Interviewer: What surface does the binder cover on this target, a ribosomal L7Ae/L30e/S12e/Gadd45 family protein from Proteinivorax?

Designer: A patch of helices, strands and loops, where hydrophobic side chains lie among lysines and a few acidic residues. All structures and outcomes here come from computation, not from experiment.

Interviewer: The target sequence is: MISLLGFARKAGKLSLGSTAVEKSIKAKKAKLIIITEDASNNTKDNFYKKANSMHIPIIEKFNQKQLGNALGKSNTTVVSIVDKGFAKAILKKWEGGKYSVE

The starting binder, a nanobody numbered sequentially along its chain, is: QVQLQESGGGLVQAGGSLRLSCAASGSVFGISIMDWDRQAPGKQRELVATIDGDGSADYADSVKGRFTISRDNAKNTVYLQMNSLKPEDTAVYYCNAIVTERRYVVRIYWGQGTQVTVSS

A model of the two together, with the target as the first chain:
Amino acid sequence: MISLLGFARKAGKLSLGSTAVEKSIKAKKAKLIIITEDASNNTKDNFYKKANSMHIPIIEKFNQKQLGNALGKSNTTVVSIVDKGFAKAILKKWEGGKYSVE
Amino acid sequence: QVQLQESGGGLVQAGGSLRLSCAASGSVFGISIMDWDRQAPGKQRELVATIDGDGSADYADSVKGRFTISRDNAKNTVYLQMNSLKPEDTAVYYCNAIVTERRYVVRIYWGQGTQVTVSS
Repeated sequence: MISLLGFARKAGKLSLGSTAVEKSIKAKKAKLIIITEDASNNTKDNFYKKANSMHIPIIEKFNQKQLGNALGKSNTTVVSIVDKGFAKAILKKWEGGKYSVE
Repeated sequence: QVQLQESGGGLVQAGGSLRLSCAASGSVFGISIMDWDRQAPGKQRELVATIDGDGSADYADSVKGRFTISRDNAKNTVYLQMNSLKPEDTAVYYCNAIVTERRYVVRIYWGQGTQVTVSS
């Protein structure tokens, strides 16, 4: 899953950090939101509410260090994927690694 | 756990119309992206239509102007209105959906498919 985030960033299909993710939600570009497990409860609740009101799927995965190392931007707690194809591919890897029969 | 139930398939004469439904039941908090795919005998599965959570839709070139995808979030249901049907639209039609079951629990589900047969 984390390598797909790297590819999505190289393709220009990620928004990184709270401000950029909020802008992508308002612009109706966000197709999937990933928030880190170590994000503050206030940040998690804020993005959960925004994602639900806009019918955007949101998952909790990674920590700030993992995400920062993978994306080359430290202290990143939230990202959005602004492409349906990448969003579905990321979710398939998430489901396949967790609940897939194969 | 969530189930997708497809309905509305059947036999129809060319030029006719059908409306497919895909209803999600179970632990459904919300549905984000939903697709209709189809697979004709001897052919690869192809995307027919897609609709996202805000209602924005896209279509395969072969069905533009004839098919309309829509959603009813209150019923957790997505529809495919198929007008001006042609024999080449004959296929098994599959729905799939990105479903939020609860806070941070998001999964992709697939229906079993519904047969659409268009006779000349």

The best design so far is the incumbent, and each trial edits it. What does Y104E do in CDR3?

Designer: Predicted affinity falls. The binder's tyrosine lies against target I35, Y48, I58, I59 and E60. Glutamate keeps only E60, probably trading hydrophobic contact for repulsion between like charges.

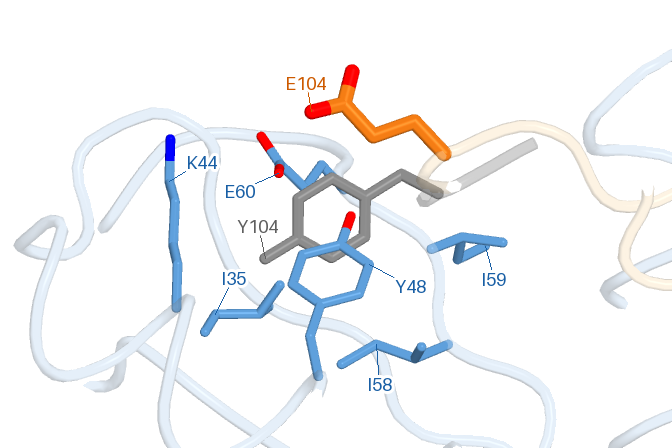
Y104E near target Y48, I59 and E60, with the old side chain gray, the new one orange and target residues blue. The close-ups each come from a single predicted structure, whose polar contacts are dashed; a bond that most other predictions lack is treated as absent in the text.

Interviewer: What about Y104S with D35N in CDR1?

Designer: That ranks far worse, with no reliable placement on the target. Serine is much smaller than tyrosine, and neutral asparagine cannot keep binder D35's salt bridge to target K88. Either could be responsible.

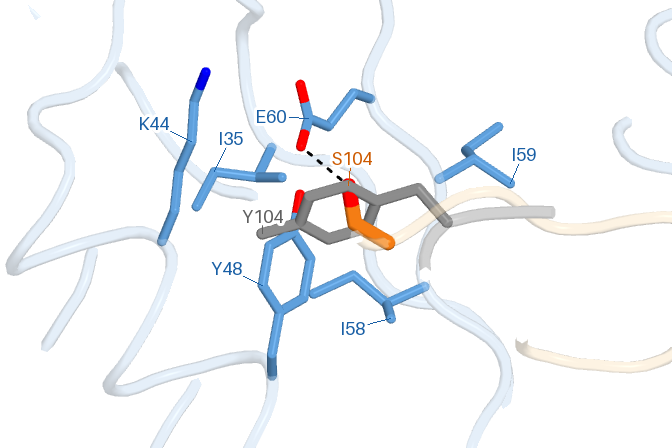
Y104S with target I35, Y48, I59 and E60.

Interviewer: And G30S, also in CDR1?

Designer: Predicted affinity rises, making this the incumbent. Glycine has no stable contact, whereas serine grazes target H55, and binder I108 gains contact with target K88. Serine may steady the loop, since so light a touch explains little.

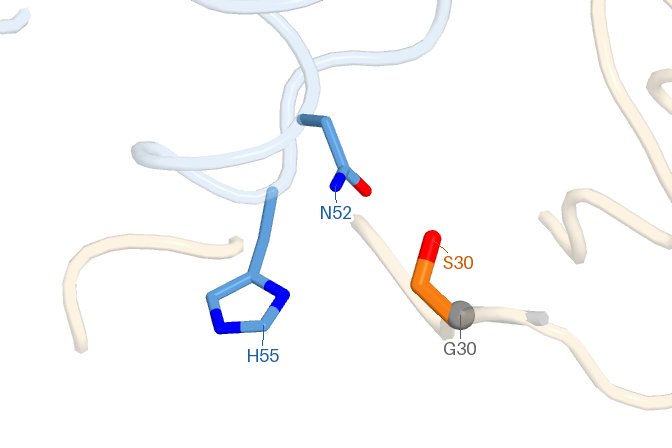
G30S beside target N52 and H55.

Interviewer: How do I98Q and R103K fare in CDR3?

Designer: Predicted affinity decreases sharply, and the model finds no convincing complex. In the incumbent, I98 rests on target P57, K88 and L91, a largely greasy spot that may suit glutamine poorly. But binder R103, which pairs with target D45 and leans on Y48, changes too.

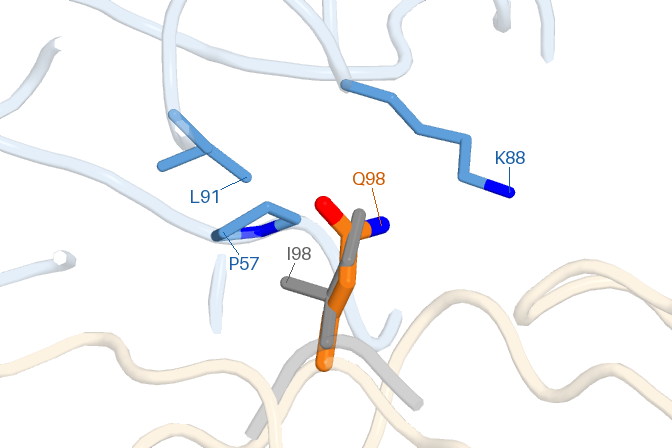
I98Q among target P57, K88 and L91.

Interviewer: Suppose F29W, I31R, D35E and Y109F come together?

Designer: The set is predicted to be very harmful, leaving the pose uncertain. Beforehand, binder F29 contacts target N52, I31 brushes H55, and Y109 has no regular partner. D35E keeps the charge facing target K88 but lengthens its reach. No single edit can be blamed.

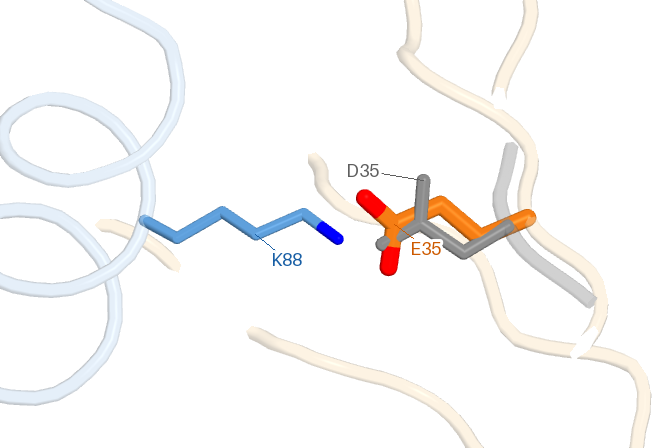
D35E near target K88, laid onto the earlier pose.

Interviewer: What happens with I98V alone?

Designer: It is predicted to be harmless, ranking about the same, so the incumbent stays. Valine holds target P57 and L91, while binder I33 takes over contact with K88. Binder S32 loses a hydrogen bond to target H55's backbone. A smaller hydrophobic residue apparently suffices.

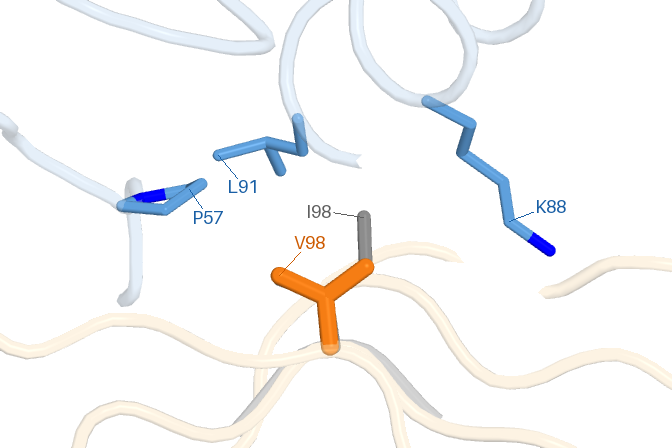
I98V with target P57, K88 and L91.

Interviewer: And D35L alone?

Designer: Predicted affinity falls steeply, and no dependable pose remains. Leucine offers target K88 no negative charge, which suggests that the salt bridge anchors the binder.

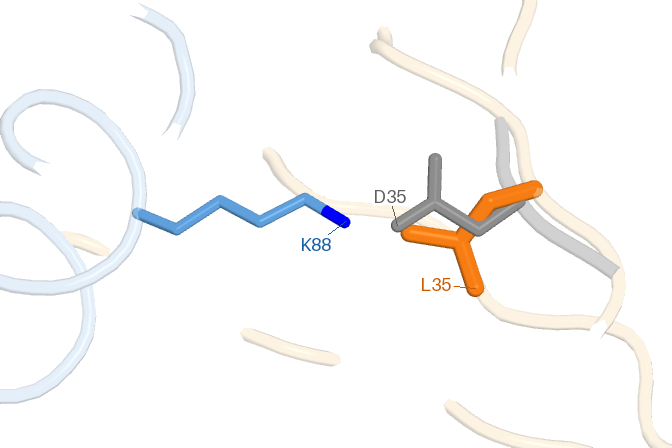
D35L near target K88, laid onto the earlier pose.

Interviewer: What of G55L in CDR2 with Y104Q?

Designer: The pair ranks worse. Binder position 55 has no lasting contact either way. Glutamine gives up tyrosine's packing to hydrogen-bond with target N52. Despite some gains elsewhere, the binder loses polar links from S32, N96 and R103 to target H55, K88 and D45, which may explain the decline.

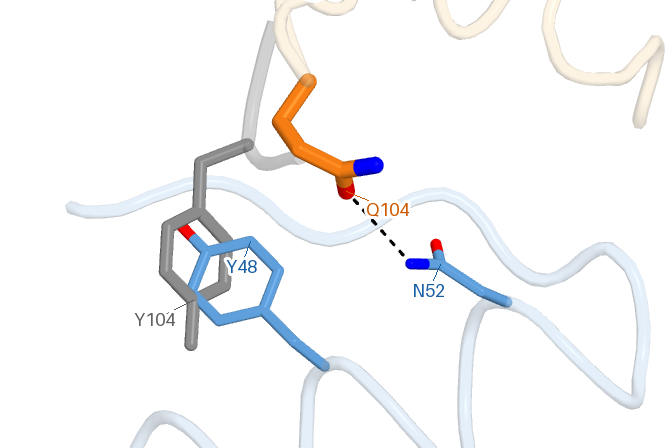
Y104Q near target Y48 and N52, with the old binder laid onto the new pose.

Interviewer: Then how does Y104Q do with F29L, D54G and I98V?

Designer: Predicted affinity increases, and all four edits enter the incumbent. Glutamine now hydrogen-bonds to target E60, and valine keeps P57 and L91. Leucine only skims target N52, and glycine gives up a faint touch on K28. Binder I33, T50 and D52 gain packing against target K88, K84 and K31, respectively. Closer contact with those lysines may help, but no edit earns the credit alone.

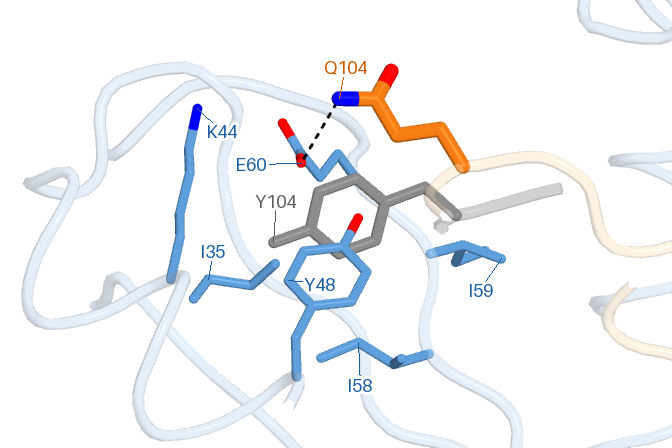
Y104Q with target Y48, I59 and E60.

Interviewer: What does R107G do in CDR3?

Designer: It ranks far worse. The arginine only brushes target E95 and V101, yet with glycine the binder shifts. New contacts form, but binder I33 leaves target K84, V98 leaves P57, and R103 loses its salt bridge to D45. Glycine may make the loop too flexible, or the positive charge may matter near E95.

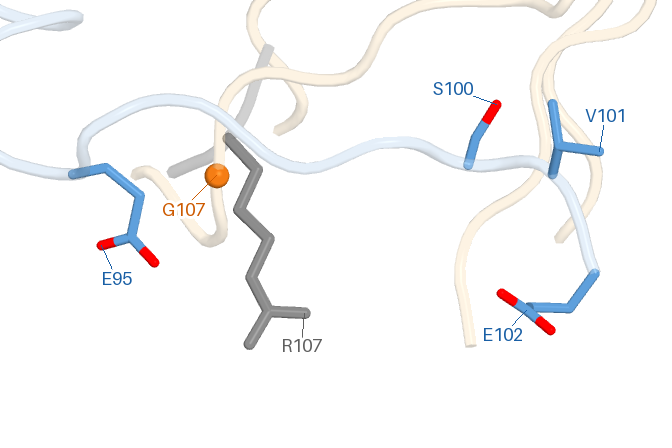
R107G near target E95, V101 and E102.

Interviewer: And S30G, V98I and Q104Y, which restore starting residues, plus G53S in CDR2?

Designer: Predicted affinity decreases greatly. Glycine still grazes target H55, isoleucine regains K88, and tyrosine covers I58, I59 and E60 but loses glutamine's hydrogen bond. The new serine bonds to target M54's backbone. These contacts look reasonable and don't explain the loss.

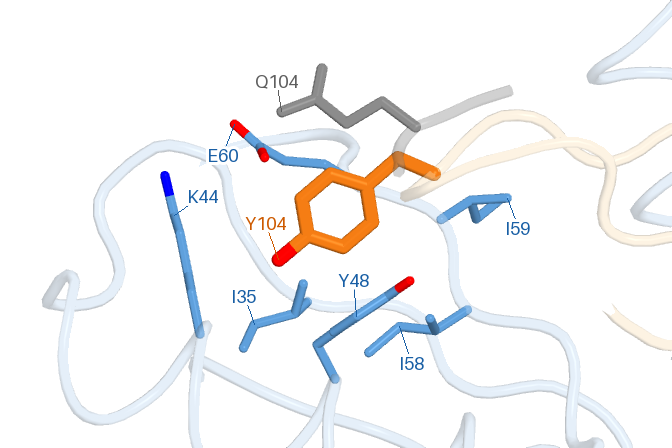
Q104Y with target I58, I59 and E60.

Interviewer: What about D35G, D52G, S56T and D58P?

Designer: Together they are predicted to be very harmful, with no trustworthy docking. Binder D35, D52 and D58 pair with target K88, K31 and K84, respectively, and S56 has a backbone hydrogen bond with K84. Stripping acids from this basic surface is a likely cause, though proline could also distort CDR2.

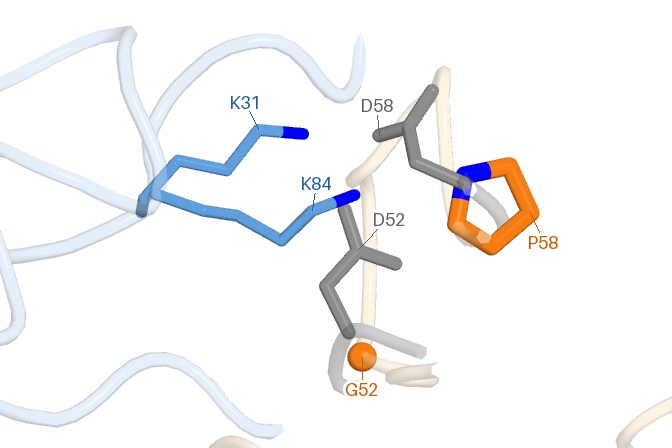
D52G and D58P near target K31 and K84, laid onto the earlier pose.

Interviewer: How about M34A in CDR1 with S56D in CDR2?

Designer: Predicted affinity rises, and both are carried forward. Aspartate keeps the backbone hydrogen bond and adds salt bridges to target K31 and K84. Binder S30 and framework N73 also engage target H55, although R103 lets go of D45 and Y48, and Q104 loses its bond to E60. Position 34 has no steady contact, so the added charge is the likelier cause, though it isn't isolated.

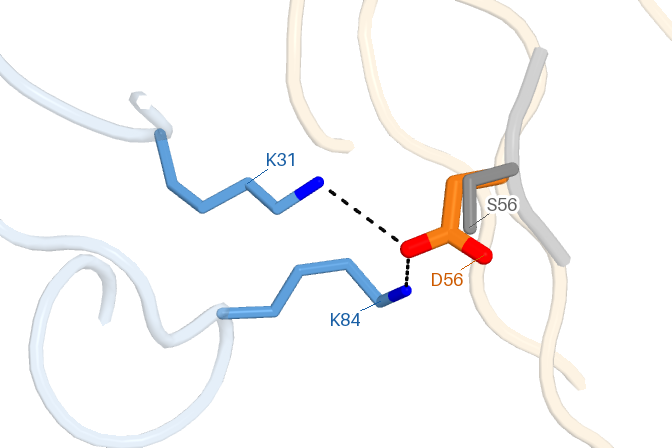
S56D with target K31 and K84.

Interviewer: What follows from T50L in CDR2 with R107A?

Designer: The design ranks far worse. Leucine touches target K84 as threonine does, while alanine loses arginine's light contact with E95 and K98. Binder I33 slips off K84, and D56 loses its K31 salt bridge and backbone bond to K84. Either edit might unsettle the fit around those lysines.

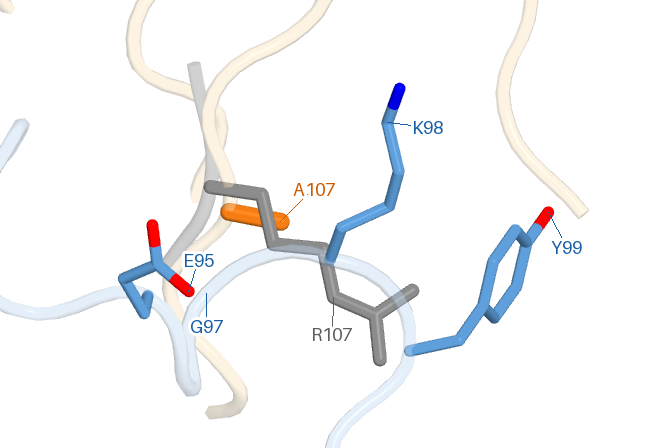
R107A near target E95, K98 and Y99.

Interviewer: And S32L, D35N, G53V and D58I?

Designer: Predicted affinity falls a long way, and the binder's placement becomes doubtful. The acids pairing with target K88 and K84 are gone, and bulkier residues arrive beside target P57, M54 and H55. Lost charge, crowding or both could be at work.

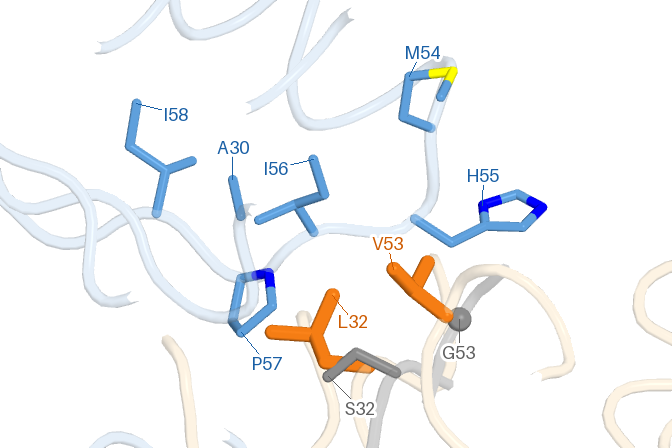
S32L and G53V near target M54, H55 and P57, laid onto the earlier pose.

Interviewer: What about S32G in CDR1 with E101T in CDR3?

Designer: The pair is predicted to be helpful and joins the incumbent. Serine's packing on target P57 gives way to glycine's light touch on H55 and P57, while binder position 101 has no stable contact before or after. The contacts don't account for the gain.

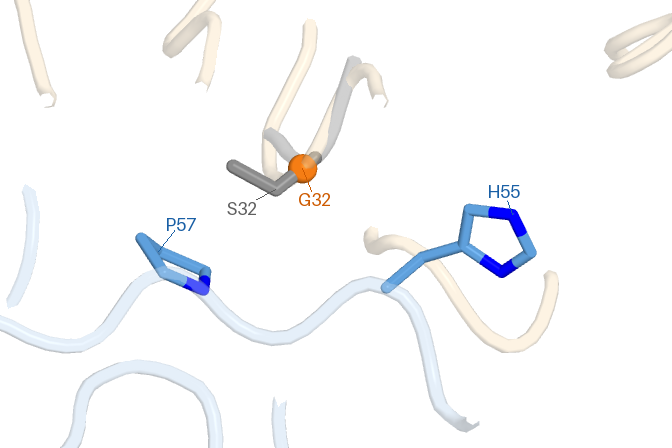
S32G beside target H55 and P57.

Interviewer: How do L29M and D52E fare?

Designer: Predicted affinity decreases sharply. Methionine contacts target N52 as leucine does. Glutamate keeps the salt bridge to target K31 and adds one to K84, but binder D56 loses its K31 bridge and backbone bond to K84, and I33 leaves K84. The longer acid may displace its neighbors, though methionine could contribute.

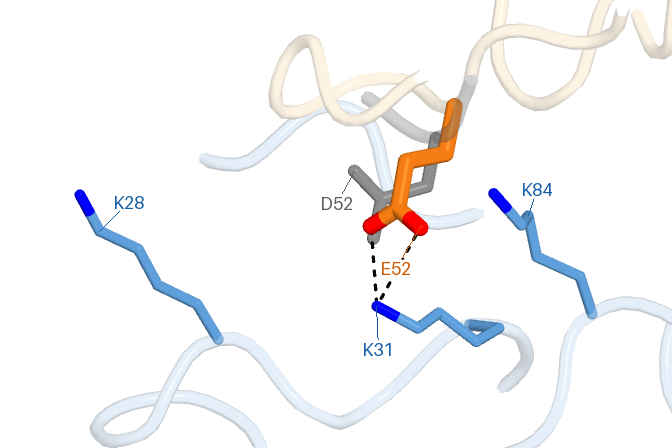
D52E with target K28, K31 and K84.

Interviewer: Which design comes out best overall?

Designer: The one carrying F29L, G30S, S32G, M34A, D54G, S56D, I98V, E101T and Y104Q. It ranks far better than the start, with a confidently predicted interface: QVQLQESGGGLVQAGGSLRLSCAASGSVLSIGIADWDRQAPGKQRELVATIDGGGDADYADSVKGRFTISRDNAKNTVYLQMNSLKPEDTAVYYCNAVVTTRRQVVRIYWGQGTQVTVSS

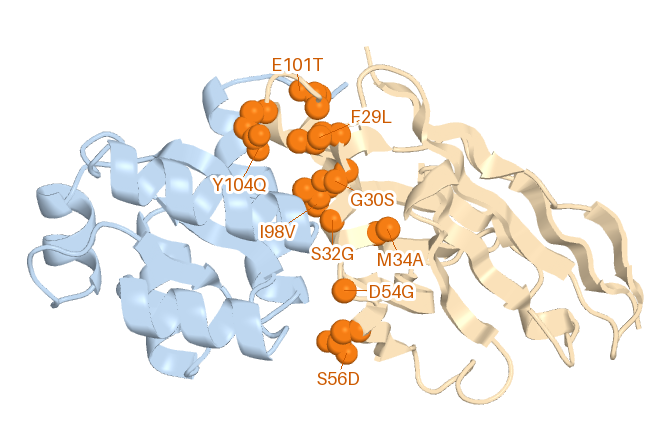
The final complex, with the target pale blue, the binder pale orange and side chains that differ from the start as orange spheres.

Interviewer: So what does this target want from a binder?

Designer: The predictions favor short acids facing its lysines: binder D35 for target K88, and D52, D56 and D58 for K31 and K84. They also favor hydrophobic residues at binder 98, 106 and 108, covering target P57, I59 and L91, with valine sufficient at 98. Binder I33 lies against target K84 and K88, S30 meets H55, and R107 is worth keeping near E95. Position 104 can be a neutral glutamine, which ends up beside target Y48 and N52, though its value seems to depend on the accompanying edits.

The clearest things to avoid are leucine at binder 35, glycine at 107 and an acid at 104 beside target E60. Removing or lengthening the lysine-facing acids also looks unfavorable, although most of that evidence comes from combined edits.